Designing a minibinder against a CheY-like chemotaxis protein

The target is a CheY-like chemotaxis protein from Burkholderiales, possibly one domain of a longer chain, and the binder has 65 residues.

Target sequence: MGTLKLPNKYDPTRLLLVDDEPEYIYWLIDYINSKGLEVALATNVAEAIAAADKTQFRGYIIDLNIPIGAWKPAFSVSKDLYEKYKGFYAIKYVRTQGNIGKNVIAYSAHYNGEIKSEIGTLYCNYIAKGRAEEFKTGINEILTRPLPEKFQLGSTREKVTVKKAPKKSIAVKP

Starting binder: GPTIPDLNDAEYDAFMEAIKAFLAARGLTLDSDLSEMEEEDLEEYIDFMTNFLVEQGRERERREQ

In silico complex, binder last:
């Protein structure tokens, strides 16, 4: 059974892209690179979770229609939707890593009422596959989000790791 | 304390209080090995984390609008 780990670092220079269709993926990577970002690539849920366990990315673009991979689900969801669109497992997992904004994006050729409802429940943005202008808009929205205060130039906040029972605020509260 | 980069100090404090309360209700602490949780408890943990963090994102958006 897998475990949930909070990442102990943040990488403002990379996006996690989860997609199992390599031919289509290269223009996505090229566009992201043109905006000054690097791409971490995963092709299934297991790889996405492994990547998310190592670092928090600036943003997450997760294809809904991907294989589960070698991941043994650590949790079940009572929605048949997750059986068809396994990318929702990865999205839900990265939410538990402390990603609270719309820098988590569902990326899908399919968009029905059930998918729309779950995207709303998970507070994600949506990018339609094959719609280059929507992809560009989604990337630009990620880039316009302010960096977390702990990673902004001139921040005085203490950097901490997410491990073992740490104290609350170390650097900024008496 | 654990760092969760996307949270500000107030959000982080609220999150840590909430997660500690959730764990304590199950006889657990932040030092516990969460990989040893029963499947139902782990599902509840994932749902708790997901819902809490989504609501913090919605709350932040409301403040910034």
């Amino acid at each position: 059974m897998g475990t949930l780990k909070l990442p102990n670092k943040y990488d403002p220079t990379r996006l996690l892209l989860v997609d199992d269709e390599p031919e289509y993926i290269y223009w996505l990577i090229d566009y992201i690179n043109s905006k000054g970002l690097e791409v971490a690539l995963a092709t299934n849920v297991a790889e996405a979770i492994a990547a998310a366990d190592k670092t928090q990315f600036r943003g997450y673009i997760i294809d809904l229609n991907i294989p589960i991979g070698a991941w043994k689900p650590a949790f079940s969801v009572s929605k048949d939707l997750y059986e068809k669109y396994k990318g929702f497992y990865a999205i839900k997992y990265v939410r538990t890593q402390g990603n609270i904004g719309k820098n988590v994006i569902a990326y899908s050729a399919h968009y029905n009422g059930e998918i729309k409802s779950e995207i709303g429940t998970l507070y994600c943005n949506y990018i339609a596959k094959g719609r280059a202008e929507e992809f560009k808009t989604g990337i630009n929205e990620i880039l316009t989000r302010p960096l977390p205060e702990k990673f902004q130039l001139g921040s005085t906040r203490e950097k901490v790791t997410v491990k073992k029972a740490p104290k609350k605020s170390i650097a900024v509260k008496p | 304390g654990p760092t969760i980069p996307d949270l500000n100090d107030a959000e982080y404090d609220a999150f840590m209080e909430a997660i500690k309360a959730f764990l304590a209700a199950r006889g657990l602490t932040l030092d516990s090995d969460l990989s040893e949780m029963e499947e139902e408890d782990l599902e509840e943990y994932i749902d708790f984390m997901t819902n809490f963090l989504v609501e913090q994102g919605r709350e932040r958006e409301r403040r910034e609008q």

The site spans the target helix bearing Lys92 to Thr96, the following loop through Ile100, the Gly120–Tyr123 segment and loops around Phe75 and Pro148. The binder meets it with its N-terminal loop and second helix. All structures here are predicted, and every binding outcome is computed from them rather than measured. Each variant is made from, and compared with, the best design so far, called the template. Substitutions are always in the binder.

(1) The first variant combines p.Asp31Met, at a loop position without steady target contact, with p.Glu61Phe, in the second helix, where glutamate hydrogen-bonds to target Tyr123. Should the binder carry both, its predicted affinity will fall. No reliable complex is modelled. Phenylalanine cannot keep the hydrogen bond, which may contribute.

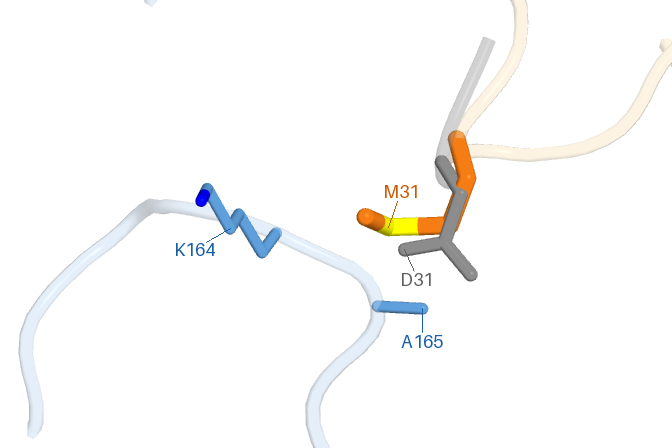
The p.Asp31Met substitution on the template's pose near target Lys164 and Ala165, with the old side chain gray, the new one orange and target residues blue. These views use one predicted model apiece and draw its polar contacts as dashes; the discussion ignores those that don't recur across predictions.

(2) Loop residue Leu7 rests on target Ile100, and helical Met49 on target Thr96. Applied to this binder, p.Leu7Glu and p.Met49Thr yield a looser predicted binder. Its placement is uncertain; a charge beside Ile100 and a shorter side chain at 49 could each weaken nonpolar packing.

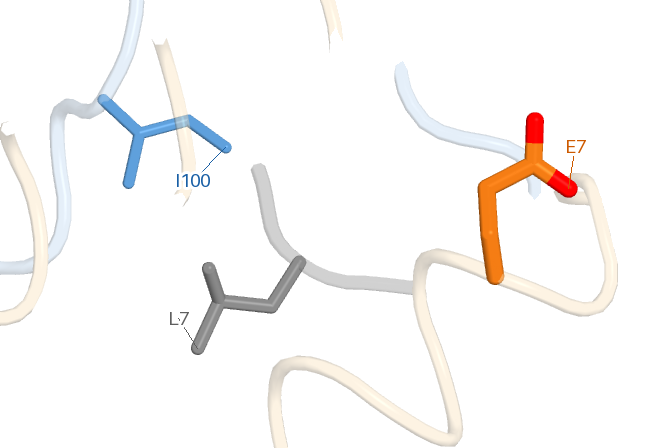
The p.Leu7Glu substitution on the template's pose, with target Ile100.

(3) Binder Thr3 hydrogen-bonds to target Lys150 and touches Val160, while the backbone of binder Gly57 bonds to target Tyr123. The p.Thr3Gly, p.Gly57Arg mutant should bind less avidly than the template. No convincing pose emerges. Glycine removes the threonine hydroxyl, and arginine may crowd the helix's close approach to Tyr123.

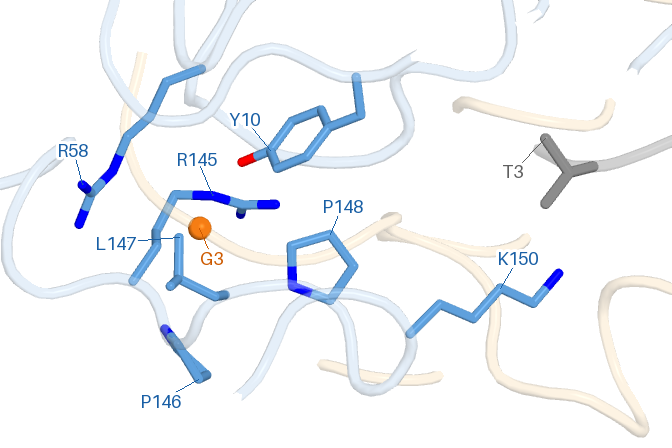
The p.Thr3Gly substitution on the template's pose, with target Tyr10, Pro148 and Lys150.

(4) In the second helix, Glu39 grazes target Ser76, and Leu53 lies against target Thr96, Gly98 and Ile100. Following p.Glu39Gln and p.Leu53Gln, predicted binding is greatly enhanced, and this variant becomes the template. Gln39 hydrogen-bonds to the backbone of target Ala74, and Gln53 meets target Arg95 and Ile100. The pose shifts, bringing binder Leu7 onto target Gly98. An amide can donate a hydrogen bond where a carboxylate cannot, which may help at 39, but neither substitution is tested alone.

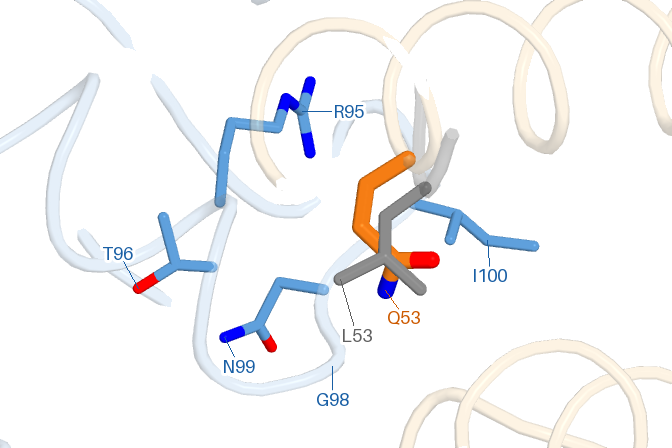
The p.Leu53Gln substitution, with target Arg95, Thr96, Gly98 and Ile100.

(5) Next, p.Asp6Thr replaces a loop residue bonded to the backbone of target Ile100 and Gly101, while p.Gln53Leu reverts the residue touching target Arg95 and Ile100. Should the binder carry both, its predicted affinity will rise, so both are carried forward. In a shifted pose, Thr6 packs against target Tyr10, Gln56 and Pro148 and hydrogen-bonds to Gln56 and the Gly98 backbone. Leu53 regains its earlier partners. Threonine's hydroxyl and methyl plausibly suit this partly polar niche, and glutamine at 53 is evidently dispensable.

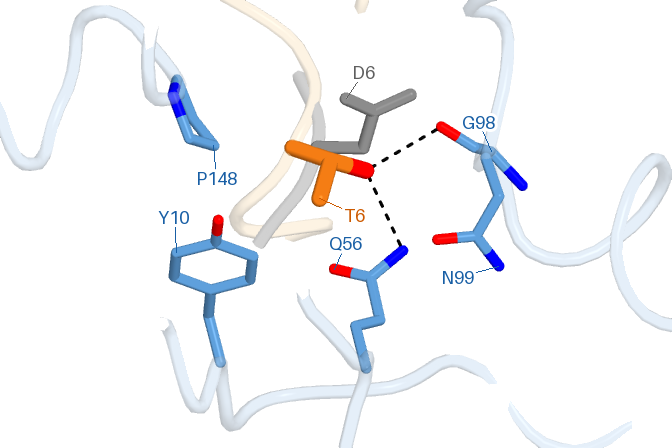
The p.Asp6Thr substitution, with the old binder laid onto the new pose beside target Tyr10, Gln56, Gly98 and Pro148.

(6) Binder Ala14 has no steady partner, Ser32 brushes target Gly2, and Ile46 packs against target Phe75 and Lys92. Together, p.Ala14Gln, p.Ser32Thr and p.Ile46Val yield a much looser predicted binder. Val46 keeps the same partners, while Gln14 and Thr32 make no lasting contact. Hydrogen bonds from binder Asn8 to target Glu149 and binder Gln39 to target Ser76 disappear. Valine may fill its space less well, though the contacts hardly explain so large a loss.

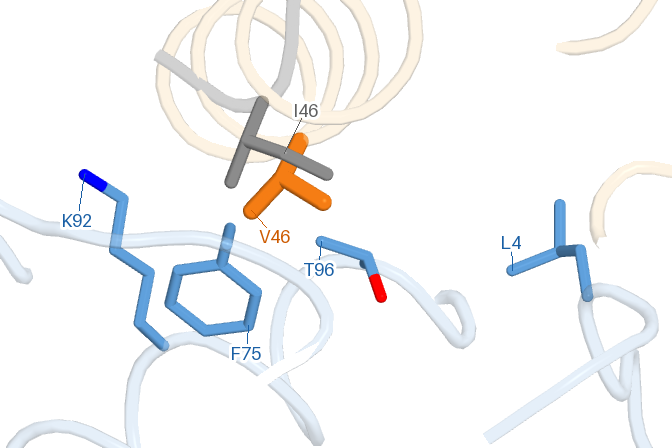
The p.Ile46Val substitution, with target Leu4, Phe75, Lys92 and Thr96.

(7) Binder Thr3 now only skims target Pro7 and Lys150, and loop residue Asp33 has no stable contact. The p.Thr3Gly, p.Asp33Glu mutant should bind far less avidly than the template. Neither new residue engages the target, and the pose moves: binder Ile4 leaves target Leu6 and Pro7, and binder Thr6 leaves target Pro148. Glycine may make the N-terminal loop too flexible to hold these neighbors in place.

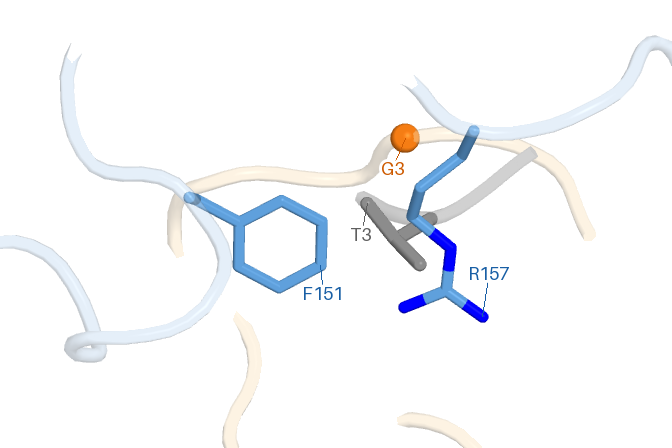
The p.Thr3Gly substitution, with the old binder laid onto the new pose beside target Phe151 and Arg157.

(8) Loop residue Leu34 contacts target Met1 and Gly2, and helical Arg60 leans on target Ile100. Following p.Leu34Ile and p.Arg60Gln, predicted binding is sharply reduced. The complex cannot be placed with confidence. Altered branching at 34 or shorter reach at 60 could be responsible.

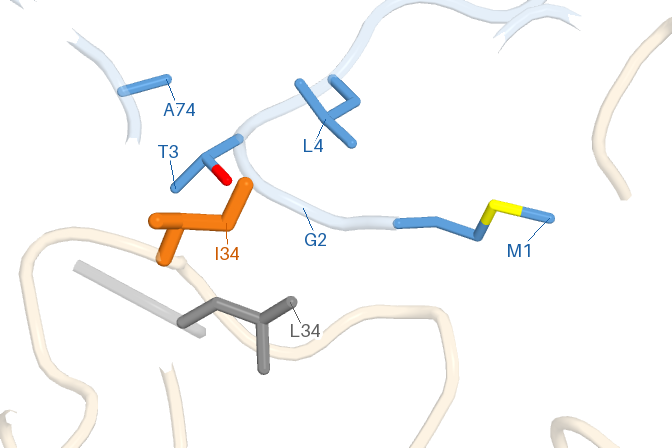
The p.Leu34Ile substitution on the template's pose, with target Met1, Gly2, Leu4 and Ala74.

(9) Near the end of the second helix, Arg60 touches target Ile100 and Glu64 just reaches target Pro146. Should the binder carry p.Arg60Tyr and p.Glu64Phe, its predicted affinity will fall steeply. Tyr60 still meets Ile100 and Phe64 packs against Pro146, but the pose shifts and binder Pro5 loses target Asn8 and Lys9. The rings may gain local packing at the expense of the N-terminal loop's fit.

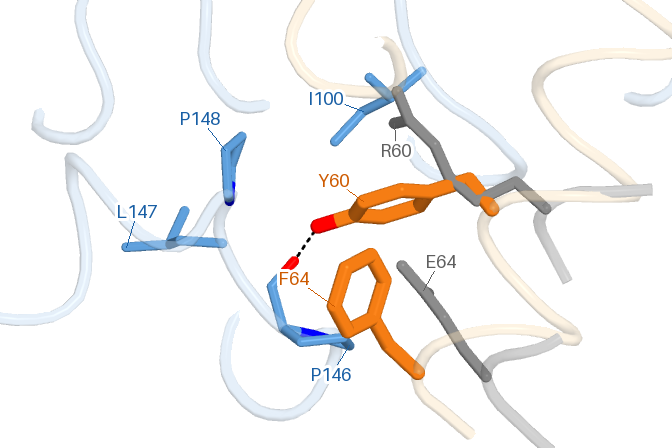
The p.Arg60Tyr and p.Glu64Phe substitutions, with target Ile100, Pro146 and Pro148.

(10) Binder Thr6 sits among target Tyr10, Gln56, Gly98 and Pro148, whereas helical Tyr45 makes no persistent contact. Applied together, p.Thr6Leu and p.Tyr45Lys yield a far looser predicted binder, with no dependable pose. Leucine is bulkier and lacks a hydroxyl, so it probably fits the niche poorly, although losing Tyr45 might also disturb the binder's fold.

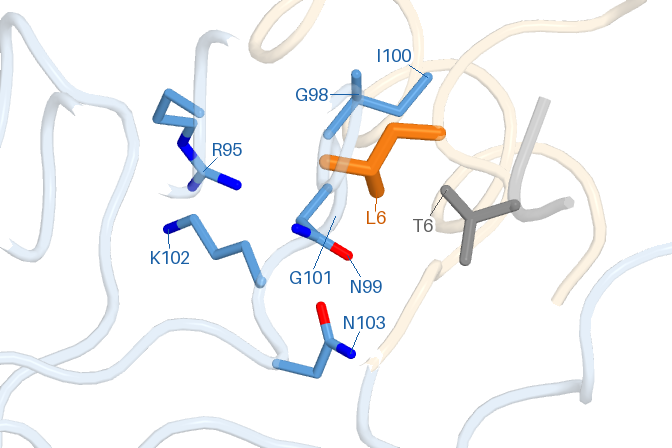
The p.Thr6Leu substitution on the template's pose, with target Arg95, Gly98, Asn99 and Ile100.

(11) Binder Arg58 hydrogen-bonds to the backbone of target Gly120 and lies against Tyr123, while binder Arg60 contacts target Ile100. The p.Arg58Glu, p.Arg60Gln mutant should bind much less avidly than the template. Its pose is unresolved. Glutamate cannot donate to a backbone carbonyl, but Gln60 also appears in variant 8, so either substitution may be at fault.

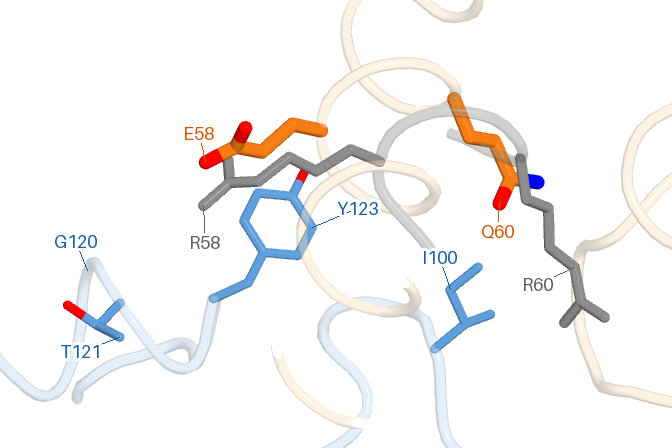
The p.Arg58Glu and p.Arg60Gln substitutions, with target Ile100, Gly120 and Tyr123.

(12) Binder Asn8 packs against and hydrogen-bonds to target Glu149. In the second helix, Thr50 touches target Lys92 and Gln56 grazes target Ile100. Following p.Asn8Thr, p.Thr50Val and p.Gln56Met, predicted binding is enhanced, and this becomes the template. Thr8 keeps the packing without the hydrogen bond, Val50 meets target Arg95, and Met56 settles on Ile100. Binder Leu42 also gains target Met1. Better nonpolar coverage of Ile100 and the arginine's aliphatic stem is a likely reason, though the credit cannot be divided.

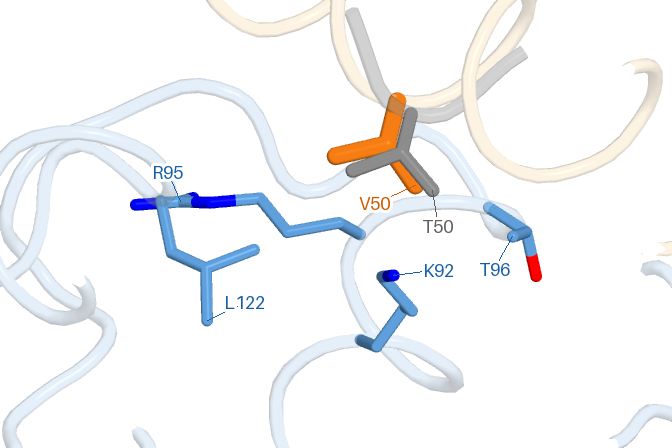
The p.Thr50Val substitution, with target Lys92, Arg95, Thr96 and Leu122.

(13) Phe15, in the first helix, lightly touches target Thr96, while binder Leu53 covers target Thr96, Gly98 and Ile100. Should the binder carry p.Phe15Met and p.Leu53Met, its predicted affinity will drop. Met15 only brushes target Leu6, Met53 misses Thr96, and binder Glu43 loses its hydrogen bonding and packing with target Ser78. Flexible methionines may seat the helix less firmly.

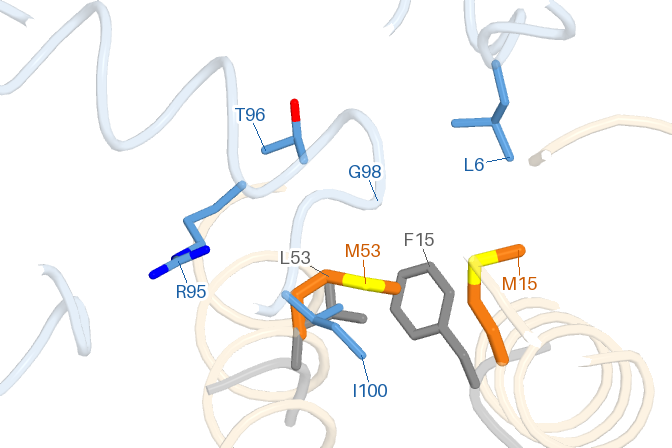
The p.Leu53Met and p.Phe15Met substitutions, with target Leu6, Thr96, Gly98 and Ile100.

(14) This variant combines p.Thr6Asp, in the niche beside target Tyr10 and Gln56, p.Phe15Leu, at a marginal contact with target Thr96, and p.Val50Thr, against target Arg95. Together they yield a much looser predicted binder. In a shifted pose, Asp6 forms a salt bridge with target Arg145 and keeps its backbone bond to Gln56, but gives up threonine's packing. Leu15 lacks steady contact, and Thr50 returns to target Lys92. The salt bridge apparently cannot offset these changes.

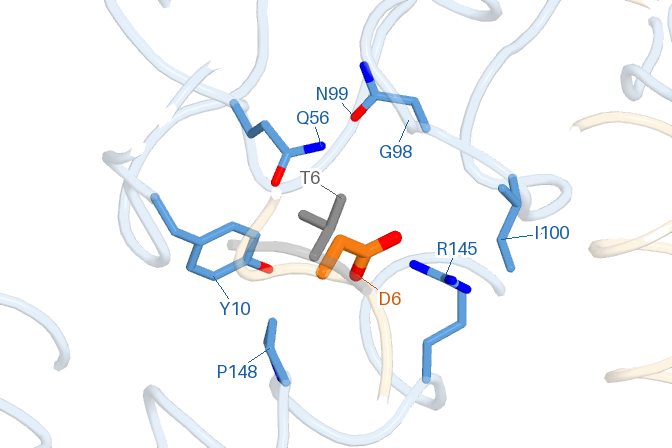
The p.Thr6Asp substitution, with target Tyr10, Gln56, Gly98, Arg145 and Pro148.

(15) Binder Thr6 occupies the same niche, Glu43 lies along target Val77 and Ser78, hydrogen-bonding to the latter, and Leu53 covers target Thr96, Gly98 and Ile100. The p.Thr6Asp, p.Glu43Asp, p.Leu53Ala mutant should bind less avidly than the template. The pose shifts, with Asp6 pairing with target Arg145 and bonding to the Ile100 and Gly101 backbone. Asp43 bonds to target Ser76 instead, and Ala53 touches only target Arg95. The new polar contacts probably do not repay the lost packing.

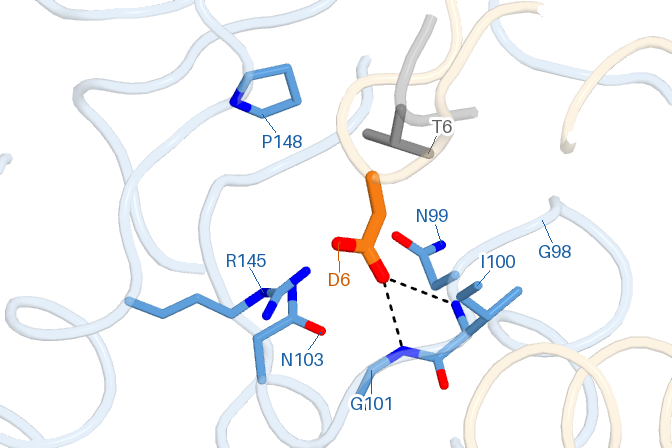
The p.Thr6Asp substitution, with target Gly98, Ile100, Gly101 and Arg145.

(16) Binder Phe15 skims target Thr96, Leu42 contacts target Met1 and Phe75, and Leu53 retains its patch around target Gly98. Following p.Phe15Lys, p.Leu42Ser and p.Leu53Arg, predicted binding is greatly reduced. The binder adopts a different pose, in which Lys15 has no steady partner and Ser42 bonds to the backbone of target Ala74. Arg53 meets target Arg95, Gly98 and Ile100 and bonds to the Gln152 backbone. Removing so much hydrophobic surface plausibly unseats the helix.

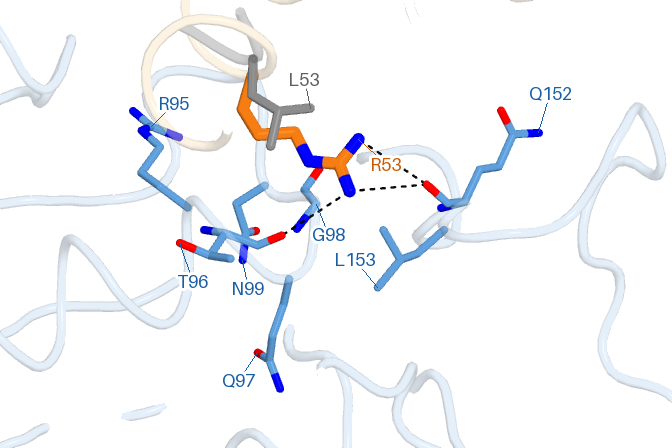
The p.Leu53Arg substitution, with target Arg95, Thr96, Gly98 and Gln152.

(17) Binder Pro5 nestles against target Asn8, Lys9, Tyr10 and Phe151, and binder Gln39 hydrogen-bonds to target Ser76. Should the binder carry p.Pro5Ser and p.Gln39Glu, its predicted affinity will decline. Ser5 bonds to target Gln56 but keeps only Phe151 of proline's partners, and binder Thr8 loses target Glu149. Glu39 still bonds to Ser76, so losing proline's shape and rigidity seems the likelier cause.

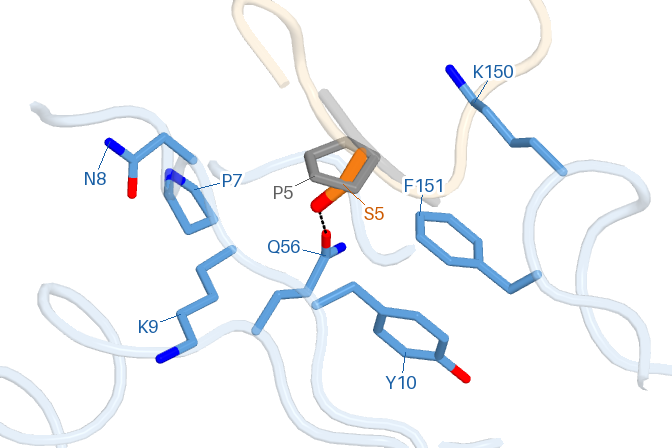
The p.Pro5Ser substitution, with target Asn8, Lys9, Tyr10, Gln56 and Phe151.

(18) Binder Ile4 packs against target Leu6 and Gly98, Leu7 against target Ile100, and Leu53 against target Thr96, Gly98 and Ile100. Applied together, p.Ile4Val, p.Leu7Lys and p.Leu53Val yield a far looser predicted binder. Val4 merely grazes target Glu149, Lys7 finds no steady partner, and Val53 misses Thr96. As the pose shifts, binder Pro5 leaves target Asn8, Lys9 and Tyr10. Smaller or charged side chains probably undo the hydrophobic cluster around Gly98 and Ile100.

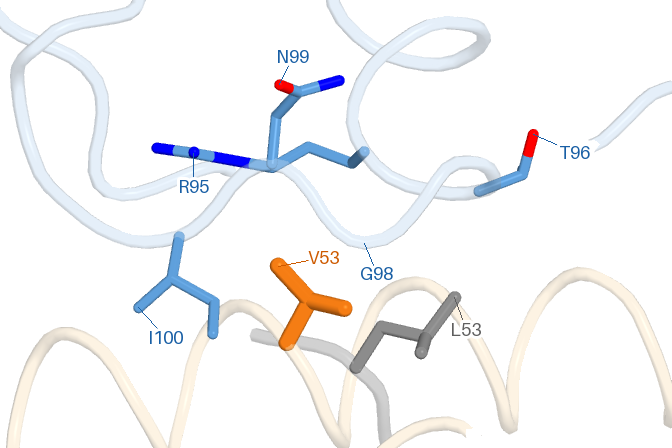
The p.Leu53Val substitution, with target Thr96, Gly98 and Ile100.

(19) Binder Leu42 touches target Met1 and Phe75, and Glu64 lies at the fringe of target Pro146. The p.Leu42Ile, p.Glu64Leu mutant should bind about as the template does, and the template is retained. Ile42 keeps Phe75 but loses Met1, Leu64 packs against Pro146, and the backbone of binder Leu30 bonds to that of target Met1 and Gly2. Small gains and losses may cancel.

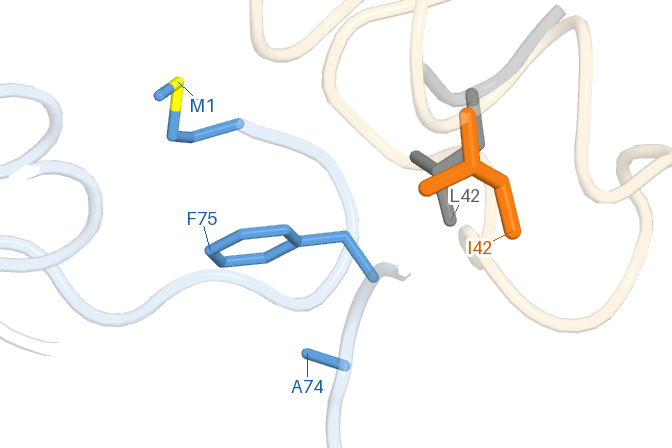
The p.Leu42Ile substitution, with target Met1, Ala74 and Phe75.

The best design is variant 12, which differs from the start by p.Asp6Thr, p.Asn8Thr, p.Glu39Gln, p.Thr50Val and p.Gln56Met. Its interface is confidently modelled, and its predicted binding is far stronger than the starting binder's.

Final binder: GPTIPTLTDAEYDAFMEAIKAFLAARGLTLDSDLSEMEQEDLEEYIDFMVNFLVEMGRERERREQ

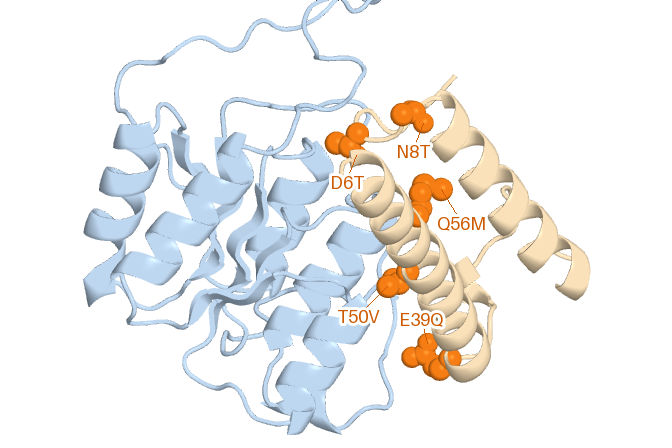
The whole final complex, with the target pale blue, the binder pale orange and the side chains that differ from the start as orange spheres.

Since every variant changes several residues, preferences at single positions remain inferences. The predictions favor a well-ordered N-terminal loop, with hydrophobic Ile4 and Leu7 against target Gly98 and Ile100, rigid Pro5 beside target Tyr10, and small, hydroxyl-bearing Thr6 at target Gln56. Along the second helix, they favor aliphatic side chains at 42 and 46 for target Phe75, and nonpolar Val50, Leu53 and Met56 over target Arg95 to Ile100. Polar binder residues complete the interface: Gln39 and Glu43 bond to target Ser76 and Ser78, Asp47 and Glu61 pair with target Lys92 and Arg145, and long-reaching Arg58 and Arg60 meet target Gly120 and Ile100. The predictions disfavor variants with glycine at 3, charge at 7, aspartate or leucine at 6, replacement of either arginine, or smaller side chains at 4, 46 and 53.